Q: What surface does this nanobody cover on its target, a thiol reductase thioredoxin from Flavobacteriaceae?

The target sequence is: MKSILVTVLFICSSMIFSQEFNKEITLENGKKFLLGKINLDGLNSEPYQAWFQQQHESYDVDETLIKVIKKPLKGHQIKLFLGTWCGDSKREVPRIIKILETANFPMKKLEIVALDRRKGLVKTSPTGEEQGLNIIKVPTIIFFKDGKEVNRIVESPIESLEEDTVQIVSGKPYTPNYATLSKTK

The starting nanobody is: QVQLQESGGGLVQAGGSLRLSCTYSGQFASIEPMGWFRQAPGKERETVATIGISGRRTQYADAVKGRFTISRDNAKDTVYLEMNSLKPEDTAVYYCASLYYSYNGYIPDNWGQGTQVTVSS

The predicted pose of the binder on its target:
């Protein structure tokens, strides 16, 4: 009888995998931010839902450019670094998510990482996804193909998220913001 | 890879109008931002106007704002420059170019051969 109860507890323990995503830090002043790996469920939860939905719903995606993006975007992986406390991230992240959704990008190829704001820890993750990637501003959207970085959008687009993405995924020349400060490679 | 051919230049009186056309072809022609540039005798080539891939975003040099309009028709593989209220100072060879984006500006990649515009006083 007791052996069956222990087996049930082990099965319930496997549900802990959901705790690896959407970890939240509450500061002493009650302000909250996400830290580490996150997904859209985290961004659609309180208190992030307010700015995420507002920017996502209000953004007018350039459908002509989506037609251009779809095919070359195939075969890319994307790492998206953000701060849920950062104004530029709050603006650009919902917009790039809408672009990727509209382009039918397979969202499992998108890794989203929320970075710290605390003094001494700014723009770091406890699991280290940013290490070696020279993340100097948020948001940073990095496009990979065949395990190698193709290019990135840093903080904000040069022209627009769609225009910049066309250049990057099509293999055209593109020089991101802060490129002279990059120390990778 | 992108081939560019300008047309529509010529001689016009001051205050007159011209429409320049640039037909483009090649592997990436419909996915490139484009620009019109000009070079007067003895001067550096300068930007006149630029247009994004979809045609929705445009920029103009101060000297031509309100007088010139850049547009594109990707169905015809053509970029246009409508030039109104022309002045003798607009006399130059006008070039079409494809561009790419950089944090420090729009960088020309491929050039057409140019078309002469002469504005008589």

A: It covers two helical segments and their adjoining loops, roughly target residues 60 to 68 and 158 to 180. The surface combines acidic D62, E159 and E163, nonpolar L65, V68 and V166, and a loop running through K172, P173 and T175. Numbering is sequential along each chain, with no antibody scheme. All structures and binding changes here are computed, not measured.

Q: Each round mutates the baseline, the best design so far. What happens with I31G in the nanobody's CDR1 and I53V in its CDR2?

A: Together they are predicted to destabilize the complex. Glycine gives up I31's packing on target V68 and its backbone hydrogen bond to Q167, while valine keeps target L65 and E163 but loses V166. The nanobody shifts: its F28 gains packing, but its S54 and R56 lose their bonds to target D62. Neither mutation can be blamed separately, and both are dropped.

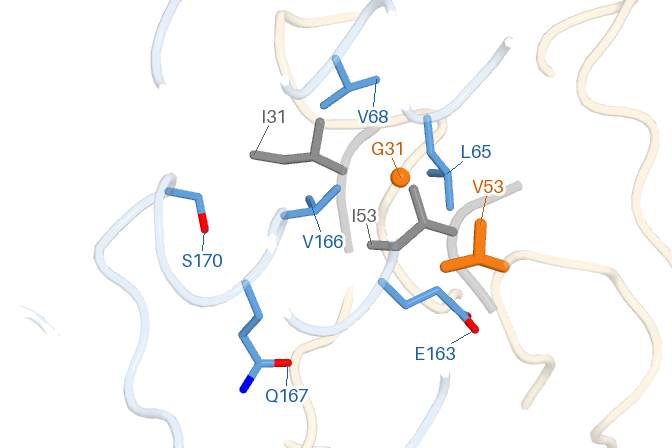
I31G and I53V near target L65, V68, E163 and V166, with old side chains gray, new ones orange and target residues blue. Dashes in these pictures mark polar contacts in a single prediction; only those that persist from model to model count as bonds in the text.

Q: What about Y101N, in CDR3?

A: It is predicted to destabilize the complex severely. Y101 lies against target I158, E159, E163, Q167 and Y174, hydrogen-bonds to E163, and pairs its backbone with that of T175. Asparagine yields no reliable binding pose, so its contacts cannot be described. It is probably a poor substitute for that broad ring.

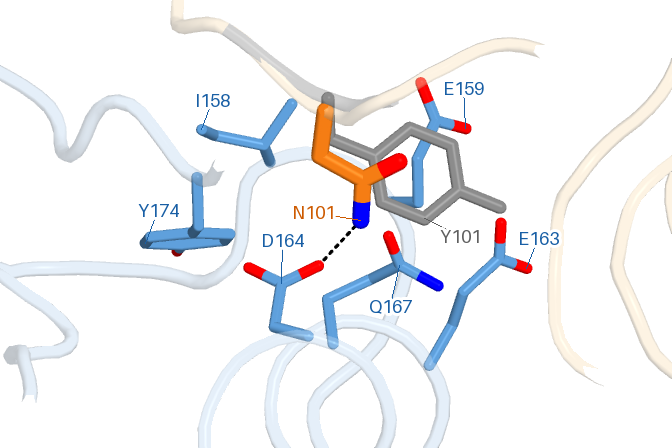
Y101N with target I158, E159, E163, Q167 and Y174.

Q: And Y101F?

A: This too is predicted to destabilize the complex, though less. Phenylalanine preserves the ring's packing but lacks the hydroxyl for target E163, and the backbone pairing with T175 disappears. Nanobody S102 picks up T175, while I31 loses its bond to Q167. A ring alone seems insufficient, so tyrosine stays.

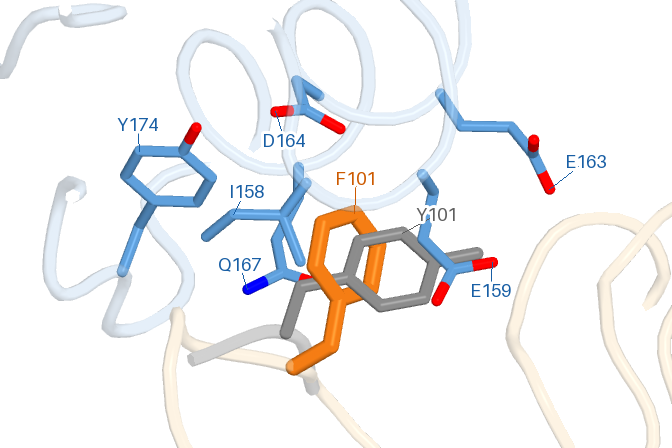
Y101F among target I158, E163, D164, Q167 and Y174.

Q: How does E32S in CDR1 fare?

A: E32S is predicted to stabilize the complex and enters the baseline. Glutamate packs against target K172 and forms a salt bridge with it, whereas serine makes a hydrogen bond. The contacts do not show why that trade helps, although shedding a negative charge may suit a largely acidic surface.

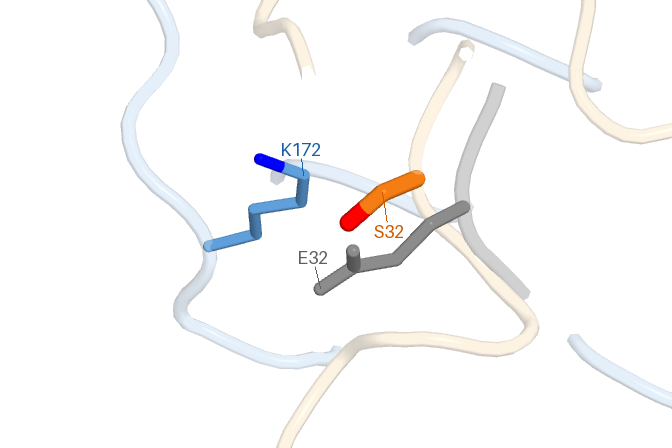
E32S beside target K172.

Q: What does I53K do in CDR2?

A: It is predicted to destabilize the complex sharply. Isoleucine rests on target L65, E163 and V166, with a backbone hydrogen bond to E163. Lysine retains only L65 and forms no salt bridge despite the nearby acid. A long, charged side chain probably fits poorly in this partly nonpolar spot.

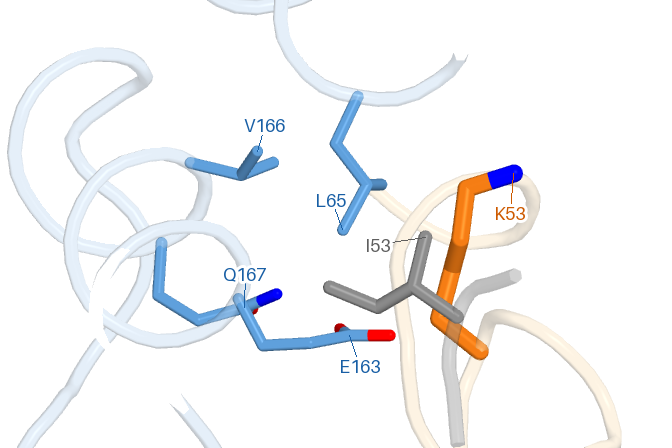
I53K near target L65, E163 and V166.

Q: What about P33A in CDR1 together with I53S?

A: The pair is predicted to destabilize the complex greatly. P33 only grazes target Q167 and K172, and alanine makes no consistent contact. Serine keeps the backbone bond to target E163 and adds a side-chain one, but loses all of I53's packing. That loss could be responsible, as could a looser loop without proline.

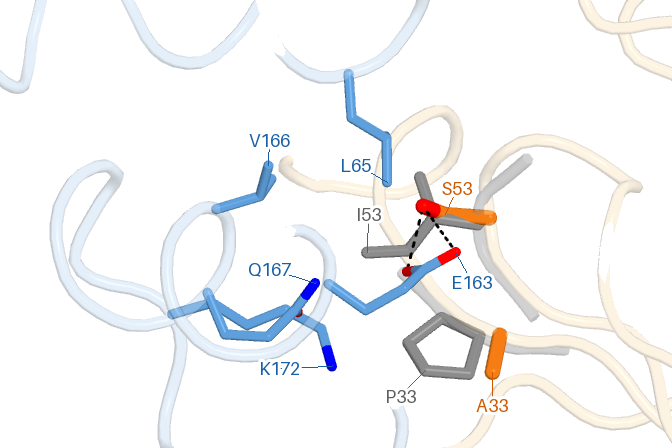
P33A and I53S with target L65, E163, V166, Q167 and K172.

Q: What is the outcome for Y101D?

A: The model predicts that it destabilizes the complex. Aspartate keeps some packing and the backbone pairing with target T175, but puts a negative charge beside E159, E163 and D164. Nanobody Y106 switches from target E159 to E163, and nanobody D109 loses a salt bridge to K172. Repulsion and the missing tyrosine are plausible causes, though the contacts do not explain why asparagine fares worse.

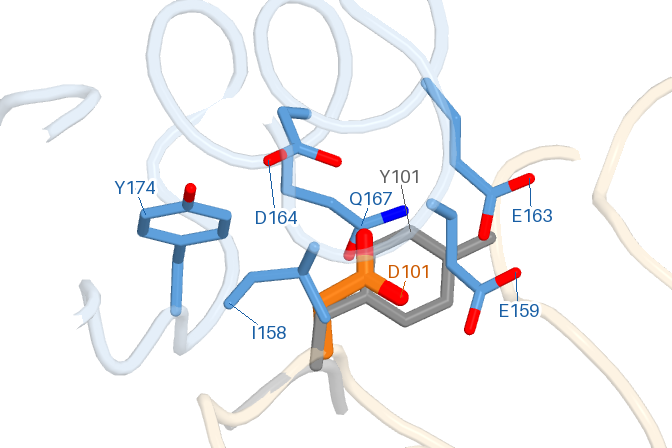
Y101D near target E159, E163 and D164.

Q: And the neighboring mutation Y100A?

A: It is predicted to destabilize the complex. Y100 packs against target P173, a common pairing of aromatic and proline rings, and alanine hardly reaches it. Extra packing of nanobody Y101 on target D164 apparently does not compensate.

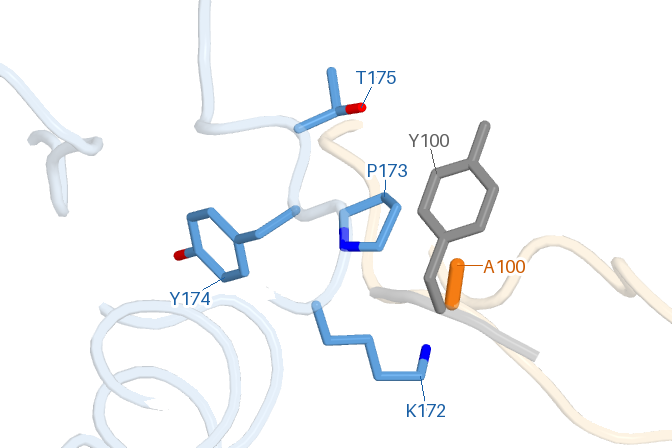
Y100A beside target K172, P173 and Y174.

Q: How do P33T and the CDR2 mutation R57K do together?

A: They are predicted to destabilize the complex by a wide margin. Threonine trades proline's glancing contacts for another, with target E163. Lysine keeps R57's packing and its hydrogen bond to the backbone of target E159, but loses the salt bridge. Both rounds that replace P33 fare very poorly, hinting at a role in loop shape, but neither isolates it.

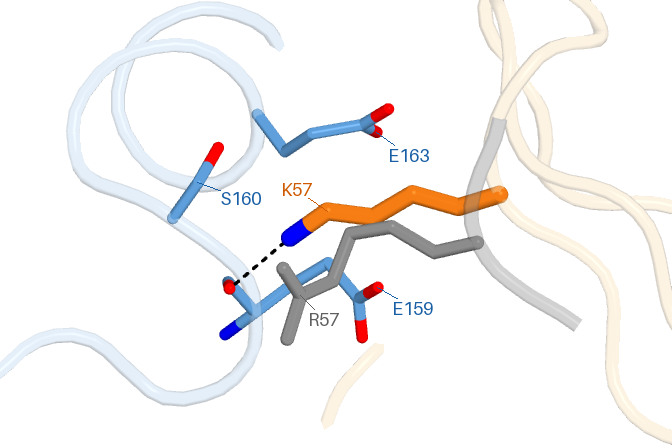
R57K with target E159, S160 and E163.

Q: What happens with S32P?

A: Proline here is predicted to destabilize the complex heavily. Serine's hydrogen bond to target K172 vanishes. Nanobody F28 also leaves K172, and I31 loses target V166 and Q167, although P33 and Y101 gain some packing. Proline's restricted backbone probably reshapes CDR1, so serine remains.

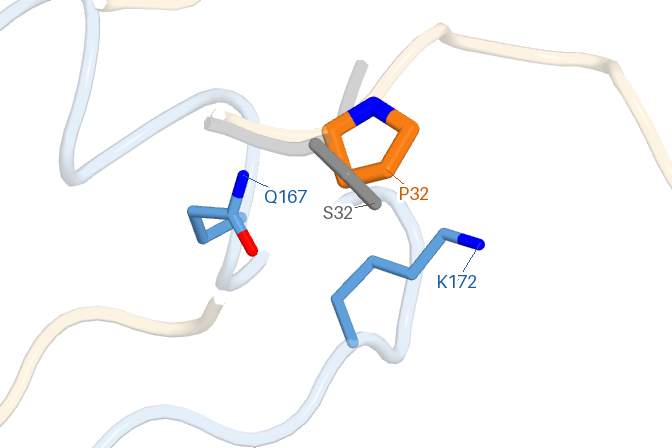
S32P near target Q167 and K172.

Q: What about I31F with Y106T in CDR3?

A: The pair is predicted to leave the complex about as stable as before, and the baseline stands. Phenylalanine keeps I31's contacts with target V166 and Q167 and also reaches V68 and S170. Threonine loses Y106's hydrogen bond to target E159. Both mutations may be harmless, or a gain may cancel a loss.

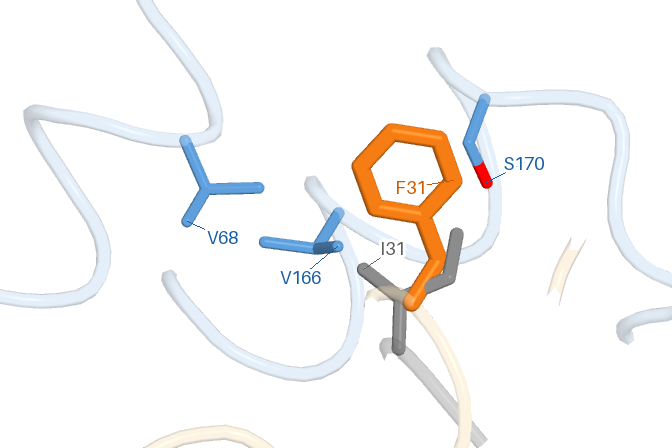
I31F with target V68, V166 and S170.

Q: How does Y103R fare, also in CDR3?

A: Y103R is predicted to destabilize the complex. Tyrosine packs along target T175, N177 and T180 and pairs its backbone with T175. Arginine keeps N177 and hydrogen-bonds to T180, but loses T175 altogether. The ring may help hold the two backbones together.

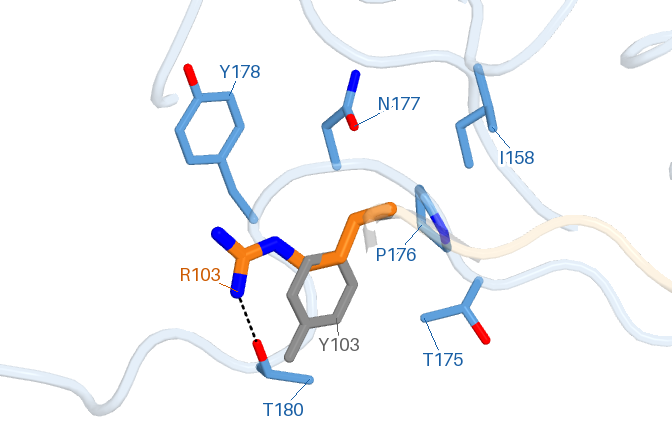
Y103R along target T175, N177 and T180.

Q: And Y100R combined with Y103K?

A: This combination is predicted to destabilize the complex drastically. Arginine abandons target P173 and only brushes K172, while lysine loses Y103's packing and backbone pairing with T175. Nanobody I53 also loses its bond to target E163, and D109 its salt bridge to K172. The separate costs are unknown, but flexible, charged chains seem to be poor replacements for these rings.

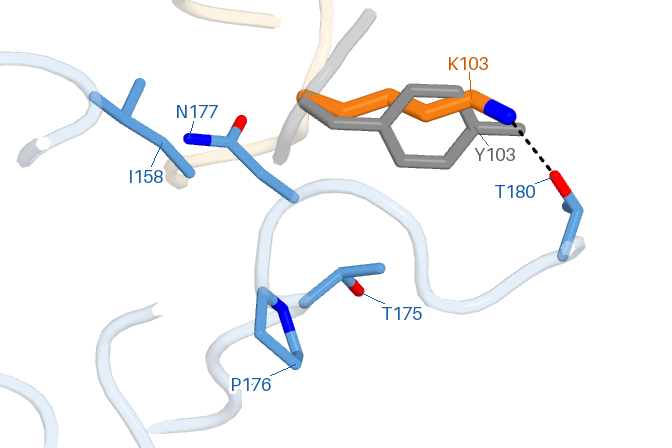
Y103K near target I158, T175 and N177.

Q: What does I53H do?

A: Histidine is predicted to destabilize the complex. It packs against target E163 and hydrogen-bonds to it through the side chain, but loses L65, V166 and the backbone bond. Nanobody S54 comes off L65 as well. A polar contact seems not to make up for the lost nonpolar fit.

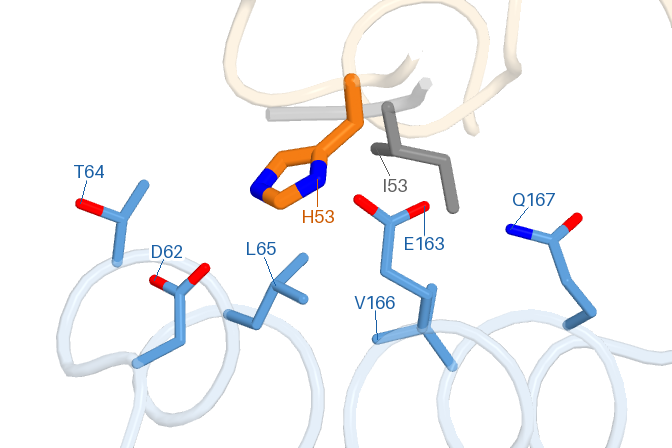
I53H with target L65, E163 and V166.

Q: What about I53V by itself?

A: It is predicted to stabilize the complex and joins E32S in the baseline. Valine keeps the packing on target L65 and E163 and the backbone bond to E163, losing only V166. No new contact explains the gain, but a smaller branched, nonpolar side chain may sit more easily. This points to I31G as the trouble in the first round, though that baseline still had E32.

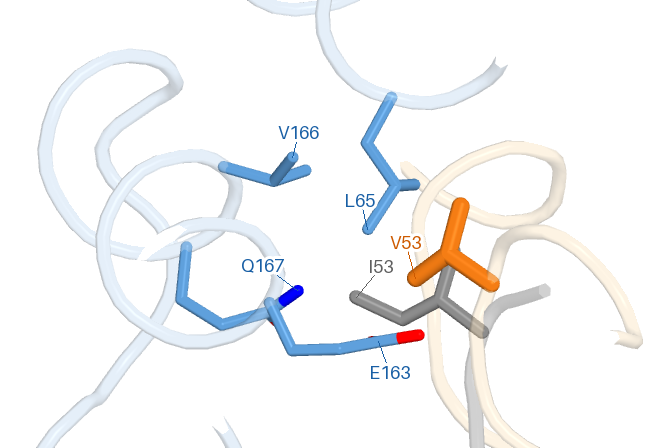
I53V beside target L65, E163 and V166.

Q: What is the effect of R57S?

A: The stability of the complex is predicted to be essentially unchanged, so arginine stays. Serine gives up the salt bridge to target E159 and the packing on E159 and S160, making just a hydrogen bond to E159. The salt bridge therefore looks dispensable, which casts further suspicion on P33T in the earlier pair.

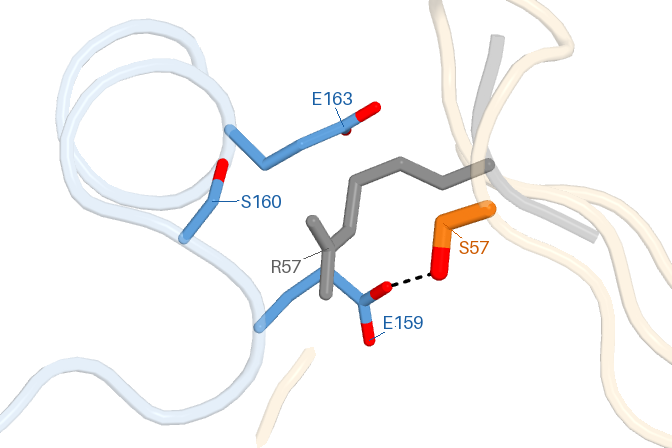
R57S near target E159 and S160.

Q: How do L99S and Y106I, both in CDR3, fare?

A: Together they are predicted to stabilize the complex, and both are kept. Serine preserves L99's backbone hydrogen bond to target K172. Isoleucine loses Y106's hydrogen bond to target E159 and scarcely meets it, and nanobody D109 loses its salt bridge to K172. These contacts do not explain the improvement, and neither mutation can take the credit alone.

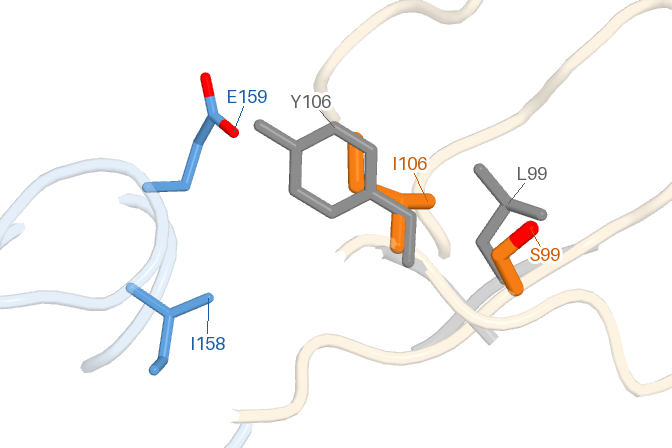
L99S and Y106I with target I158 and E159.

Q: Which design is best overall?

A: The one carrying E32S, I53V, L99S and Y106I. It is predicted to form a much more stable complex than the starting nanobody, with a confidently modelled interface.

Its sequence is: QVQLQESGGGLVQAGGSLRLSCTYSGQFASISPMGWFRQAPGKERETVATIGVSGRRTQYADAVKGRFTISRDNAKDTVYLEMNSLKPEDTAVYYCASSYYSYNGIIPDNWGQGTQVTVSS

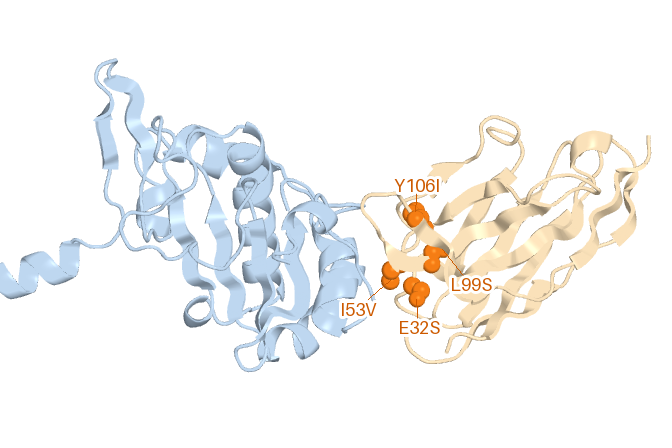
The whole final complex, with the target pale blue, the nanobody pale orange and the side chains that differ from the start as orange spheres.

Q: What does this target want from a binder?

A: The predictions favor tyrosine at nanobody position 101, packed between target I158, Q167 and Y174 and hydrogen-bonded to E163. They also favor keeping Y100, which starts against target P173, and Y103, whose backbone joins Y101's in pairing with T175. Position 53 does best with a compact nonpolar side chain, valine, against target L65. Position 32 prefers serine beside target K172, and position 31 seems to suit a nonpolar side chain near V166. Nanobody S54 and R56 hold target D62, though neither is tested by mutation.

The predictions argue against replacing those three tyrosines, putting lysine or histidine at 53, or putting proline at 32, and they suggest caution with P33. Positions 57 and 106 look more tolerant. Overall, they favor well-fitted packing and backbone hydrogen bonds over extra positive charge, even on this acidic surface.